Q: The target is the flagellar basal-body rod protein FlgC.

Target sequence: MPAMNIFDVAGSAMAAQSQRMNVTASNLANADSVVSPDGQAYRAKQVVFGMAPTPGQTDVGGVQVQGVSEDPSPPRMVHNPTHPMANAQGYVVMPNVNPVEEMVNMISASRSYQANVEVLNTAKNMMLKTLTIGQ

Starting minibinder: SDDERRALRAAVRALIADIEKLLDIQQRAKDIMERGVELAKDDPTEREEYEDVIKDFREVMKDYRELKEEVAQ

Here is the predicted structure of the unmutated complex.
């Protein structure tokens, strides 16, 4: 594989995992974001991954973010009638964010990212050895 | 020929320099990811700290896009 393809593969993987982490962090940041009864609750986001997005490419390496979608699950309803945002029935509309699932997603992204860093370091070290052999 | 060997070595050195720039960006992203994981473990609902993580990833992504454009030329 050409060295330029390794750069593109590792860079796109880094970008994908960074975006995945960004979305998960946004979900966690908004996990307790309440709105008035006539507003819309924050909806959890999720990253949609795919292979290279350019039409006509077949098996270019790397994972790329194709988009961000919203989780269609209903919001959580929490009974708290003294809350300023509680509705007429005493319920507060909470986002459909599951903090445990988001934490698992963060850990998964971090582990995948670490593997990419190690691969790119190995490739660099092999190129450095090639230069020393040629001397 | 000696000219061909010299050109190949220069190209490999340039690629190593580009890879080193990408590794620096990746190390910054790794540190941000570790911060995010620790926040999720300690206080999963602290909004302001997650917004800092999001901001820092945005900066890392900007730097990566700039490097990608530079390397493509």
């Amino acid at each position: 594989m050409p060295a330029m393809n390794i750069f593109d593969v590792a860079g796109s993987a880094m970008a994908a995992q960074s975006q995945r982490m960004n979305v998960t962090a946004s979900n966690l940041a908004n996990a307790d974001s309440v709105v008035s009864p006539d507003g819309q609750a924050y909806r959890a986001k999720q990253v949609v991954f795919g292979m290279a997005p350019t039409p006509g490419q077949t098996d270019v390496g790397g994972v790329q973010v194709q988009g961000v979608s919203e989780d269609p699950s209903p919001p959580r309803m929490v009974h708290n009638p003294t809350h300023p945002m509680a509705n007429a029935q005493g319920y507060v509309v909470m986002p459909n964010v599951n903090p445990v699932e988001e934490m698992v997603n963060m850990i998964s992204a971090s582990r995948s990212y670490q593997a990419n860093v190690e691969v790119l370091n190995t490739a660099k070290n092999m190129m450095l050895k090639t230069l020393t052999i040629g001397q | 020929s000696d000219d061909e060997r010299r050109a190949l070595r220069a190209a490999v050195r340039a690629l190593i320099a580009d890879i080193e720039k990408l590794l620096d960006i990746q190390q910054r992203a790794k540190d941000i990811m570790e911060r995010g994981v620790e926040l999720a473990k300690d206080d999963p609902t602290e909004r302001e700290e997650y917004e800092d993580v999001i901001k820092d990833f945005r900066e890392v992504m900007k730097d990566y896009r700039e490097l990608k454009e530079e390397v493509a030329q």

A: However plausible, the structures and binding effects described here are predictions, not measurements.

Q: What does I54→W in the binder's second helix do?

A: The mutant is inferior by the score, so the starting design remains the reference. Isoleucine lies against target N22, A25 and S26. Tryptophan hydrogen-bonds to the N22 backbone but loses S26, and the ring may be too bulky here.

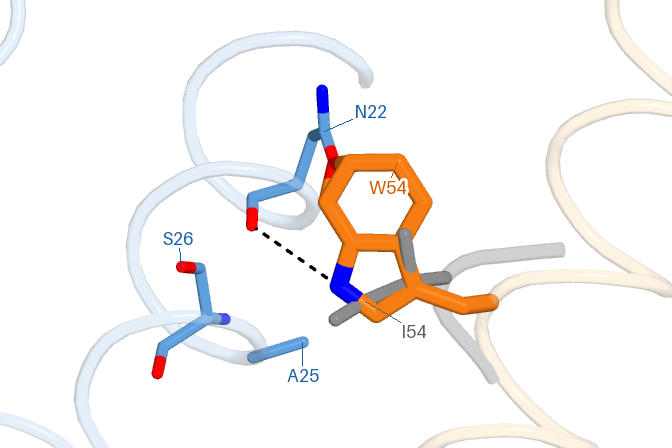
I54→W beside target N22, A25 and S26, with the old side chain gray, the new one orange and target residues blue. Each close-up shows one of several predicted models, with close polar atoms joined by dashes; the discussion ignores those that don't recur across predictions.

Q: What about I19→Y with L23→P, in the first helix?

A: By the score, this pair is far inferior. Both original residues touch target L120 and K124, whereas the mutant cannot be placed reliably. Proline probably disrupts the helix, though tyrosine may contribute.

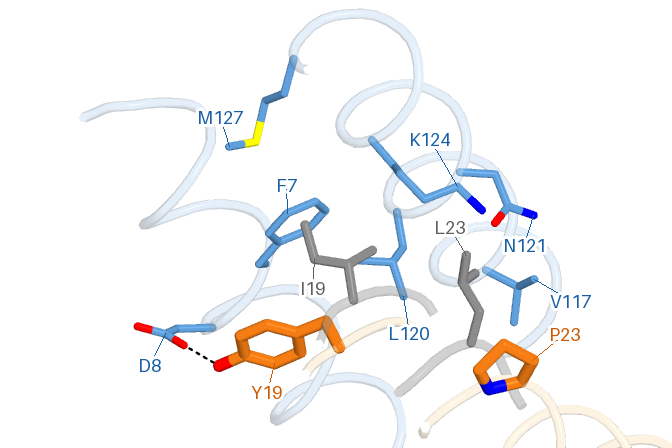
I19→Y and L23→P near target L120, N121, K124 and M127.

Q: How does E20→Q fare?

A: It scores about level, and the reference stands. Glutamate rests against target K124 and glutamine hydrogen-bonds to it, so the negative charge seems dispensable.

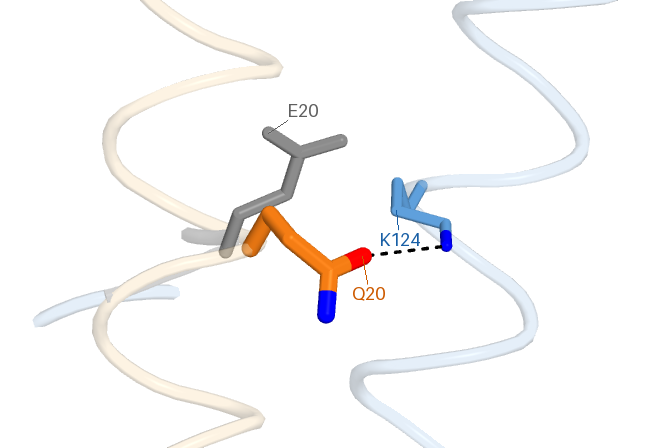
E20→Q beside target K124.

Q: And E20→F?

A: That mutant is far inferior by the score. No dependable binding arrangement emerges, so contacts cannot explain it, but a hydrophobic ring may be a poor neighbor for the target's charged K124.

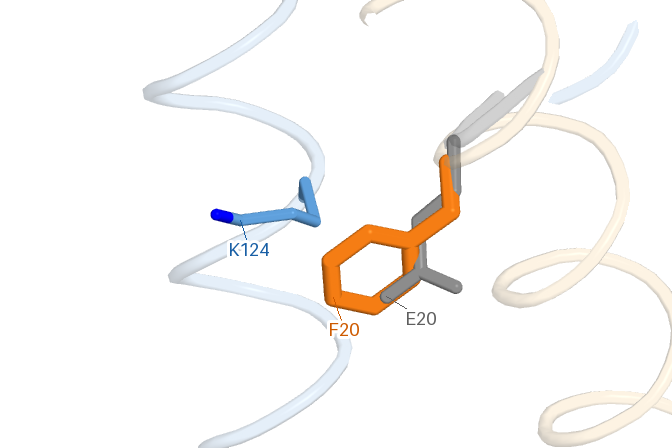
E20→F beside target K124.

Q: What happens with R13→K in the first helix?

A: The score is essentially unchanged, and arginine stays. It only grazes target L131 and Q135, while lysine, with the same charge, settles against L131 to no evident benefit.

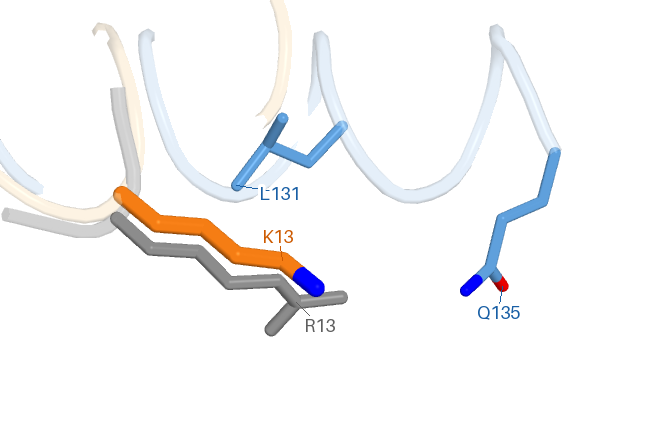
R13→K near target L131 and Q135.

Q: And Y64→W in the second helix?

A: It roughly ties with the reference and is not kept. Tyrosine covers target G11, M14 and A15 and hydrogen-bonds to the S12 backbone. Tryptophan covers target F7, G11 and M14 without that bond, suggesting that either ring can serve.

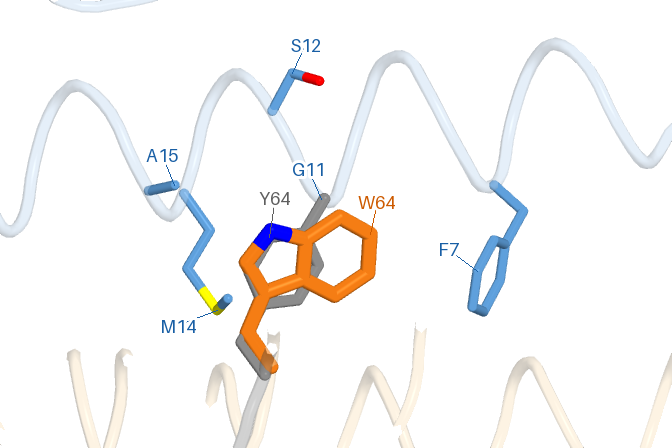
Y64→W with target F7, G11, S12, M14 and A15.

Q: How about A29→T with Y64→G?

A: The score makes this mutant inferior. Threonine keeps alanine's contact with target Y113, but glycine gives up tyrosine's patch, merely brushing target M14. Losing the ring and loosening the helix is the likelier cause, though neither mutation is tested alone.

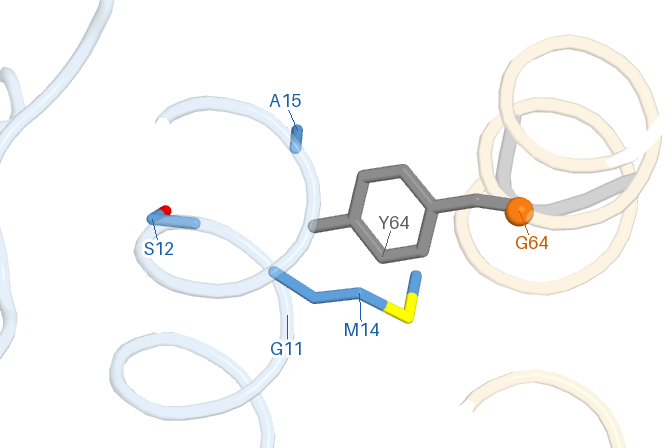
Y64→G with target G11, S12, M14 and A15.

Q: What do V12→L and I54→A do together?

A: They are superior by the score, and both enter the reference. On the first helix, leucine extends valine's contact with target L131 to M127 and T130. Alanine still meets target A25 and S26, its backbone hydrogen-bonds to N22, and binder V53 and M61 gain contacts nearby. Longer hydrophobic reach and a closer fit of the second helix could each help, but their shares are unknown.

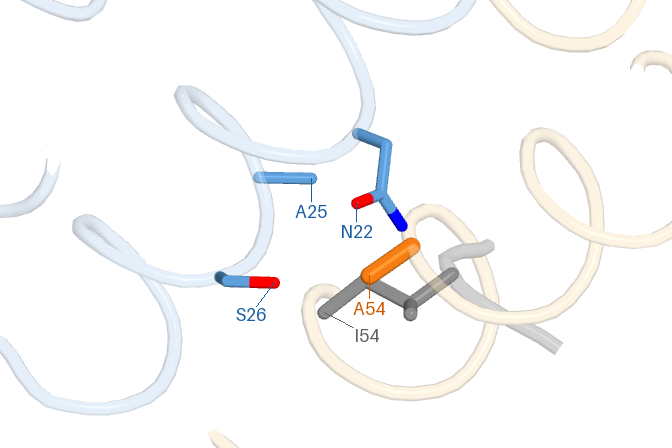
I54→A beside target N22, A25 and S26.

Q: From there, what about Q26→R with Y50→L?

A: This pair is inferior by the score. Midway along the first helix, arginine keeps glutamine's contacts with target M14, Y113 and V117, adding a hydrogen bond to the Y113 backbone. On the second, leucine touches target L28 and A29 as tyrosine does. These contacts leave the decline unexplained, though a charge among hydrophobic neighbors may be costly.

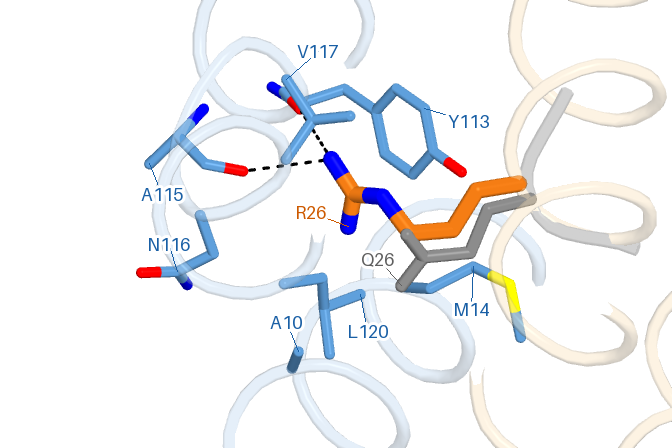
Q26→R among target M14, Y113, N116 and V117.

Q: What does L22→I do?

A: It proves inferior by the score. From the first helix, leucine reaches target F7, G11, M14 and L120, while isoleucine keeps only F7 and L120. Branching nearer the backbone apparently fits this hydrophobic patch less well.

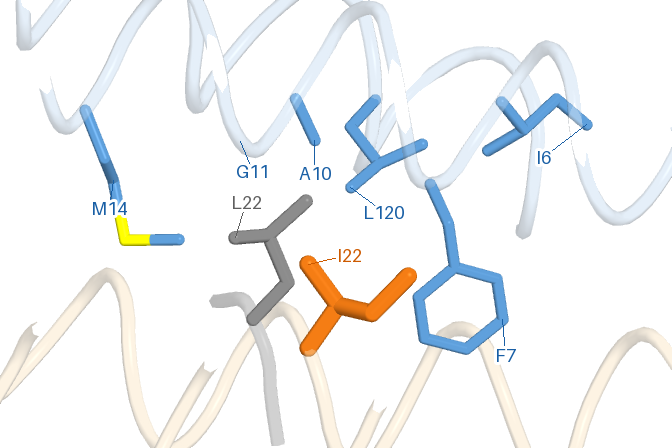
L22→I among target F7, G11, M14 and L120.

Q: And L22→I combined with V37→F?

A: By the score, that is also inferior to the reference. Isoleucine again misses target G11 and M14, and phenylalanine keeps valine's contact with target I107 but drops M106. L22→I may be enough to explain the result.

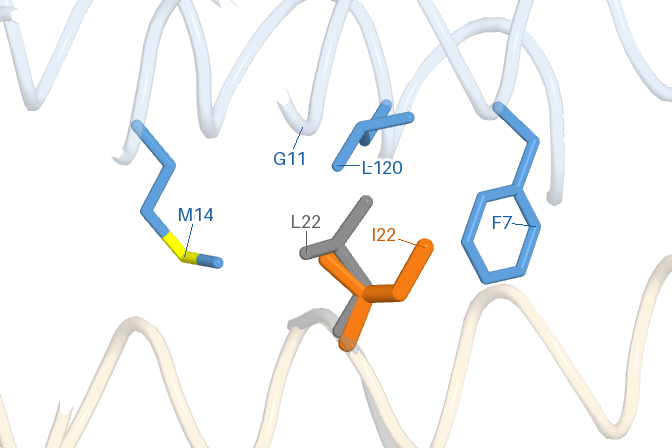
L22→I in the double mutant, with target F7, G11, M14 and L120.

Q: How do R58→D and M61→Q in the second helix fare?

A: They score on a par with the reference, which stays. Arginine skims target N22 and S26, and methionine lies on target S18, Q19 and N22. Neither replacement holds a steady contact, but the binder also sits differently, so the tie says little about the original interface.

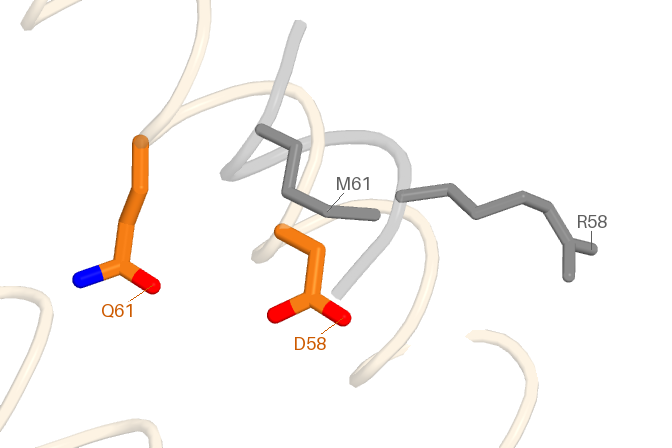
R58→D and M61→Q, with the old binder overlaid on the new pose and no target residue near enough to draw.

Q: What about I16→V with Q26→M?

A: The result is inferior by the score. The binder shifts position, valine loses isoleucine's hold on target M127, L128 and L131, and methionine meets target M21 instead of M14, Y113 and V117. Either the shorter side chain at 16 or the missing amide at 26 could be responsible.

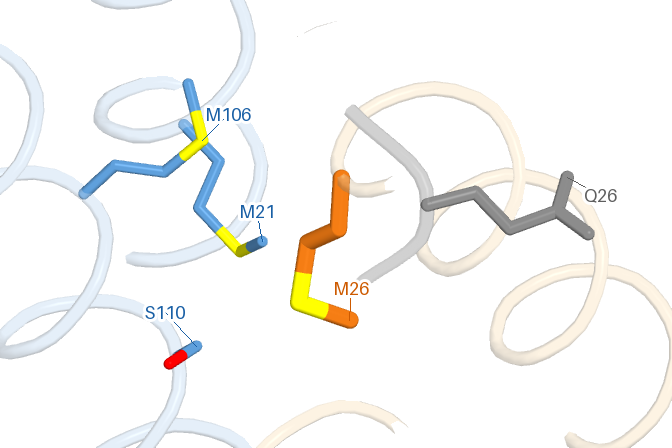
Q26→M with target M21, M106 and S110, the old binder overlaid on the new pose.

Q: And Q26→A alone?

A: This mutant is far inferior by the score, and its placement on the target is uncertain. Alanine is presumably too short to span target M14, Y113 and V117 as glutamine does.

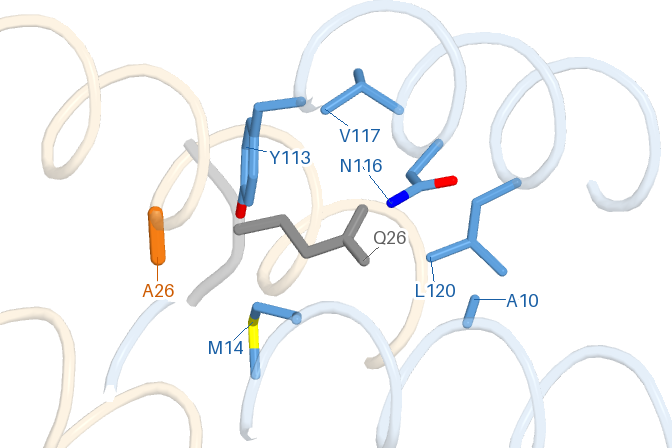
Q26→A overlaid on the earlier design's pose, near target M14, Y113, N116 and V117.

Q: What does G36→L in the first helix do?

A: It is superior by the score and becomes the reference. Glycine hardly reaches target M106, whereas leucine nestles against M21, A25 and M106. It probably fills a vacant hydrophobic space and may steady the helix. Elsewhere, binder Q26 gains a hydrogen bond to target N116.

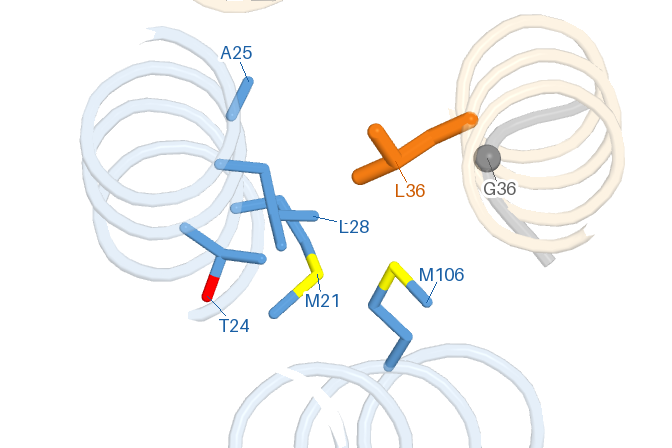
G36→L among target M21, A25 and M106.

Q: How does E20→D compare with that?

A: The score hardly moves, so glutamate stays. Aspartate keeps the contact with target K124 and adds a salt bridge, whose benefit may be offset by the cost of shedding water.

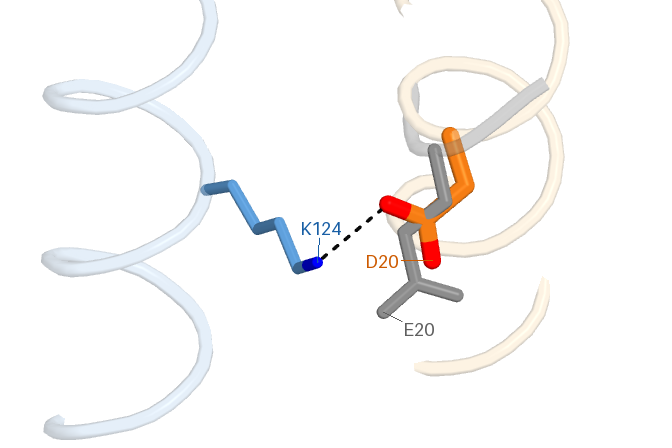
E20→D beside target K124.

Q: And R13→Q?

A: It is about equal by the score and is not adopted. In this reference arginine leans on target L131, and glutamine does likewise, so the charge appears unimportant.

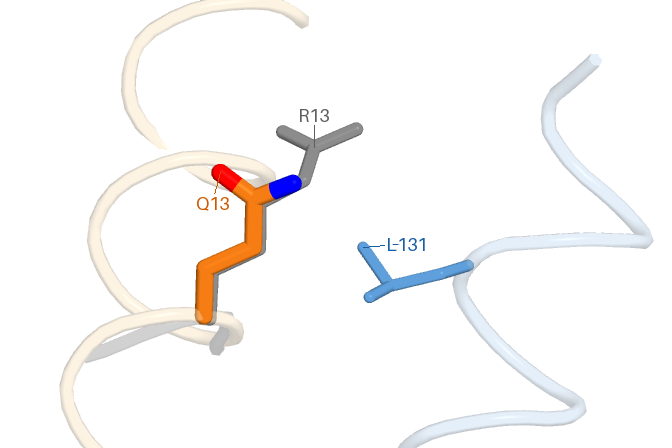
R13→Q beside target L131.

Q: Which design is best overall?

A: The one carrying V12→L, G36→L and I54→A. It is far superior to the start by the score, and its interface is predicted with confidence.

Its sequence: SDDERRALRAALRALIADIEKLLDIQQRAKDIMERLVELAKDDPTEREEYEDVAKDFREVMKDYRELKEEVAQ

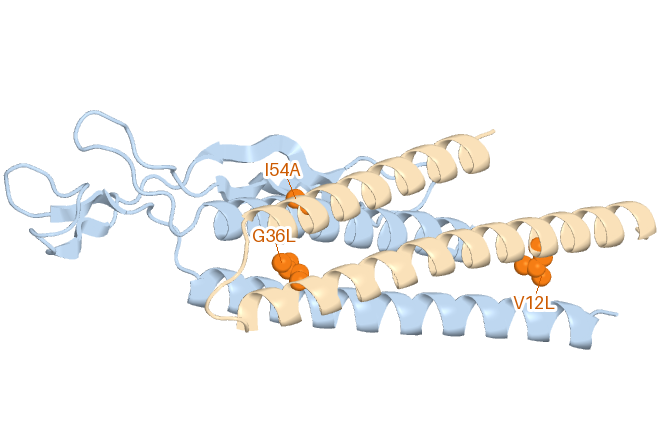
The final complex, with the target pale blue, the binder pale orange and side chains changed from the start as orange spheres.

Q: What does FlgC want from a binder?

A: The predictions favor a long, mostly hydrophobic face across both helices. On the binder's first helix, that means leucine at 22 against target F7, M14 and L120, glutamine at 26 beside target Y113 and N116, and leucine at 36 against target M21 and M106. Binder L12 and I16 cover the region around target M127. On the second helix, they favor an aromatic ring at 64 over target G11 and M14, and alanine at 54, though its gain appears only alongside L12.

Binder positions 13 and 20 tolerate the polar swaps tried. The predictions argue against aromatic bulk at 20 or 54, isoleucine at 22 and alanine at 26. From paired mutations only, they also discourage proline at 23, glycine at 64, and arginine or methionine at 26.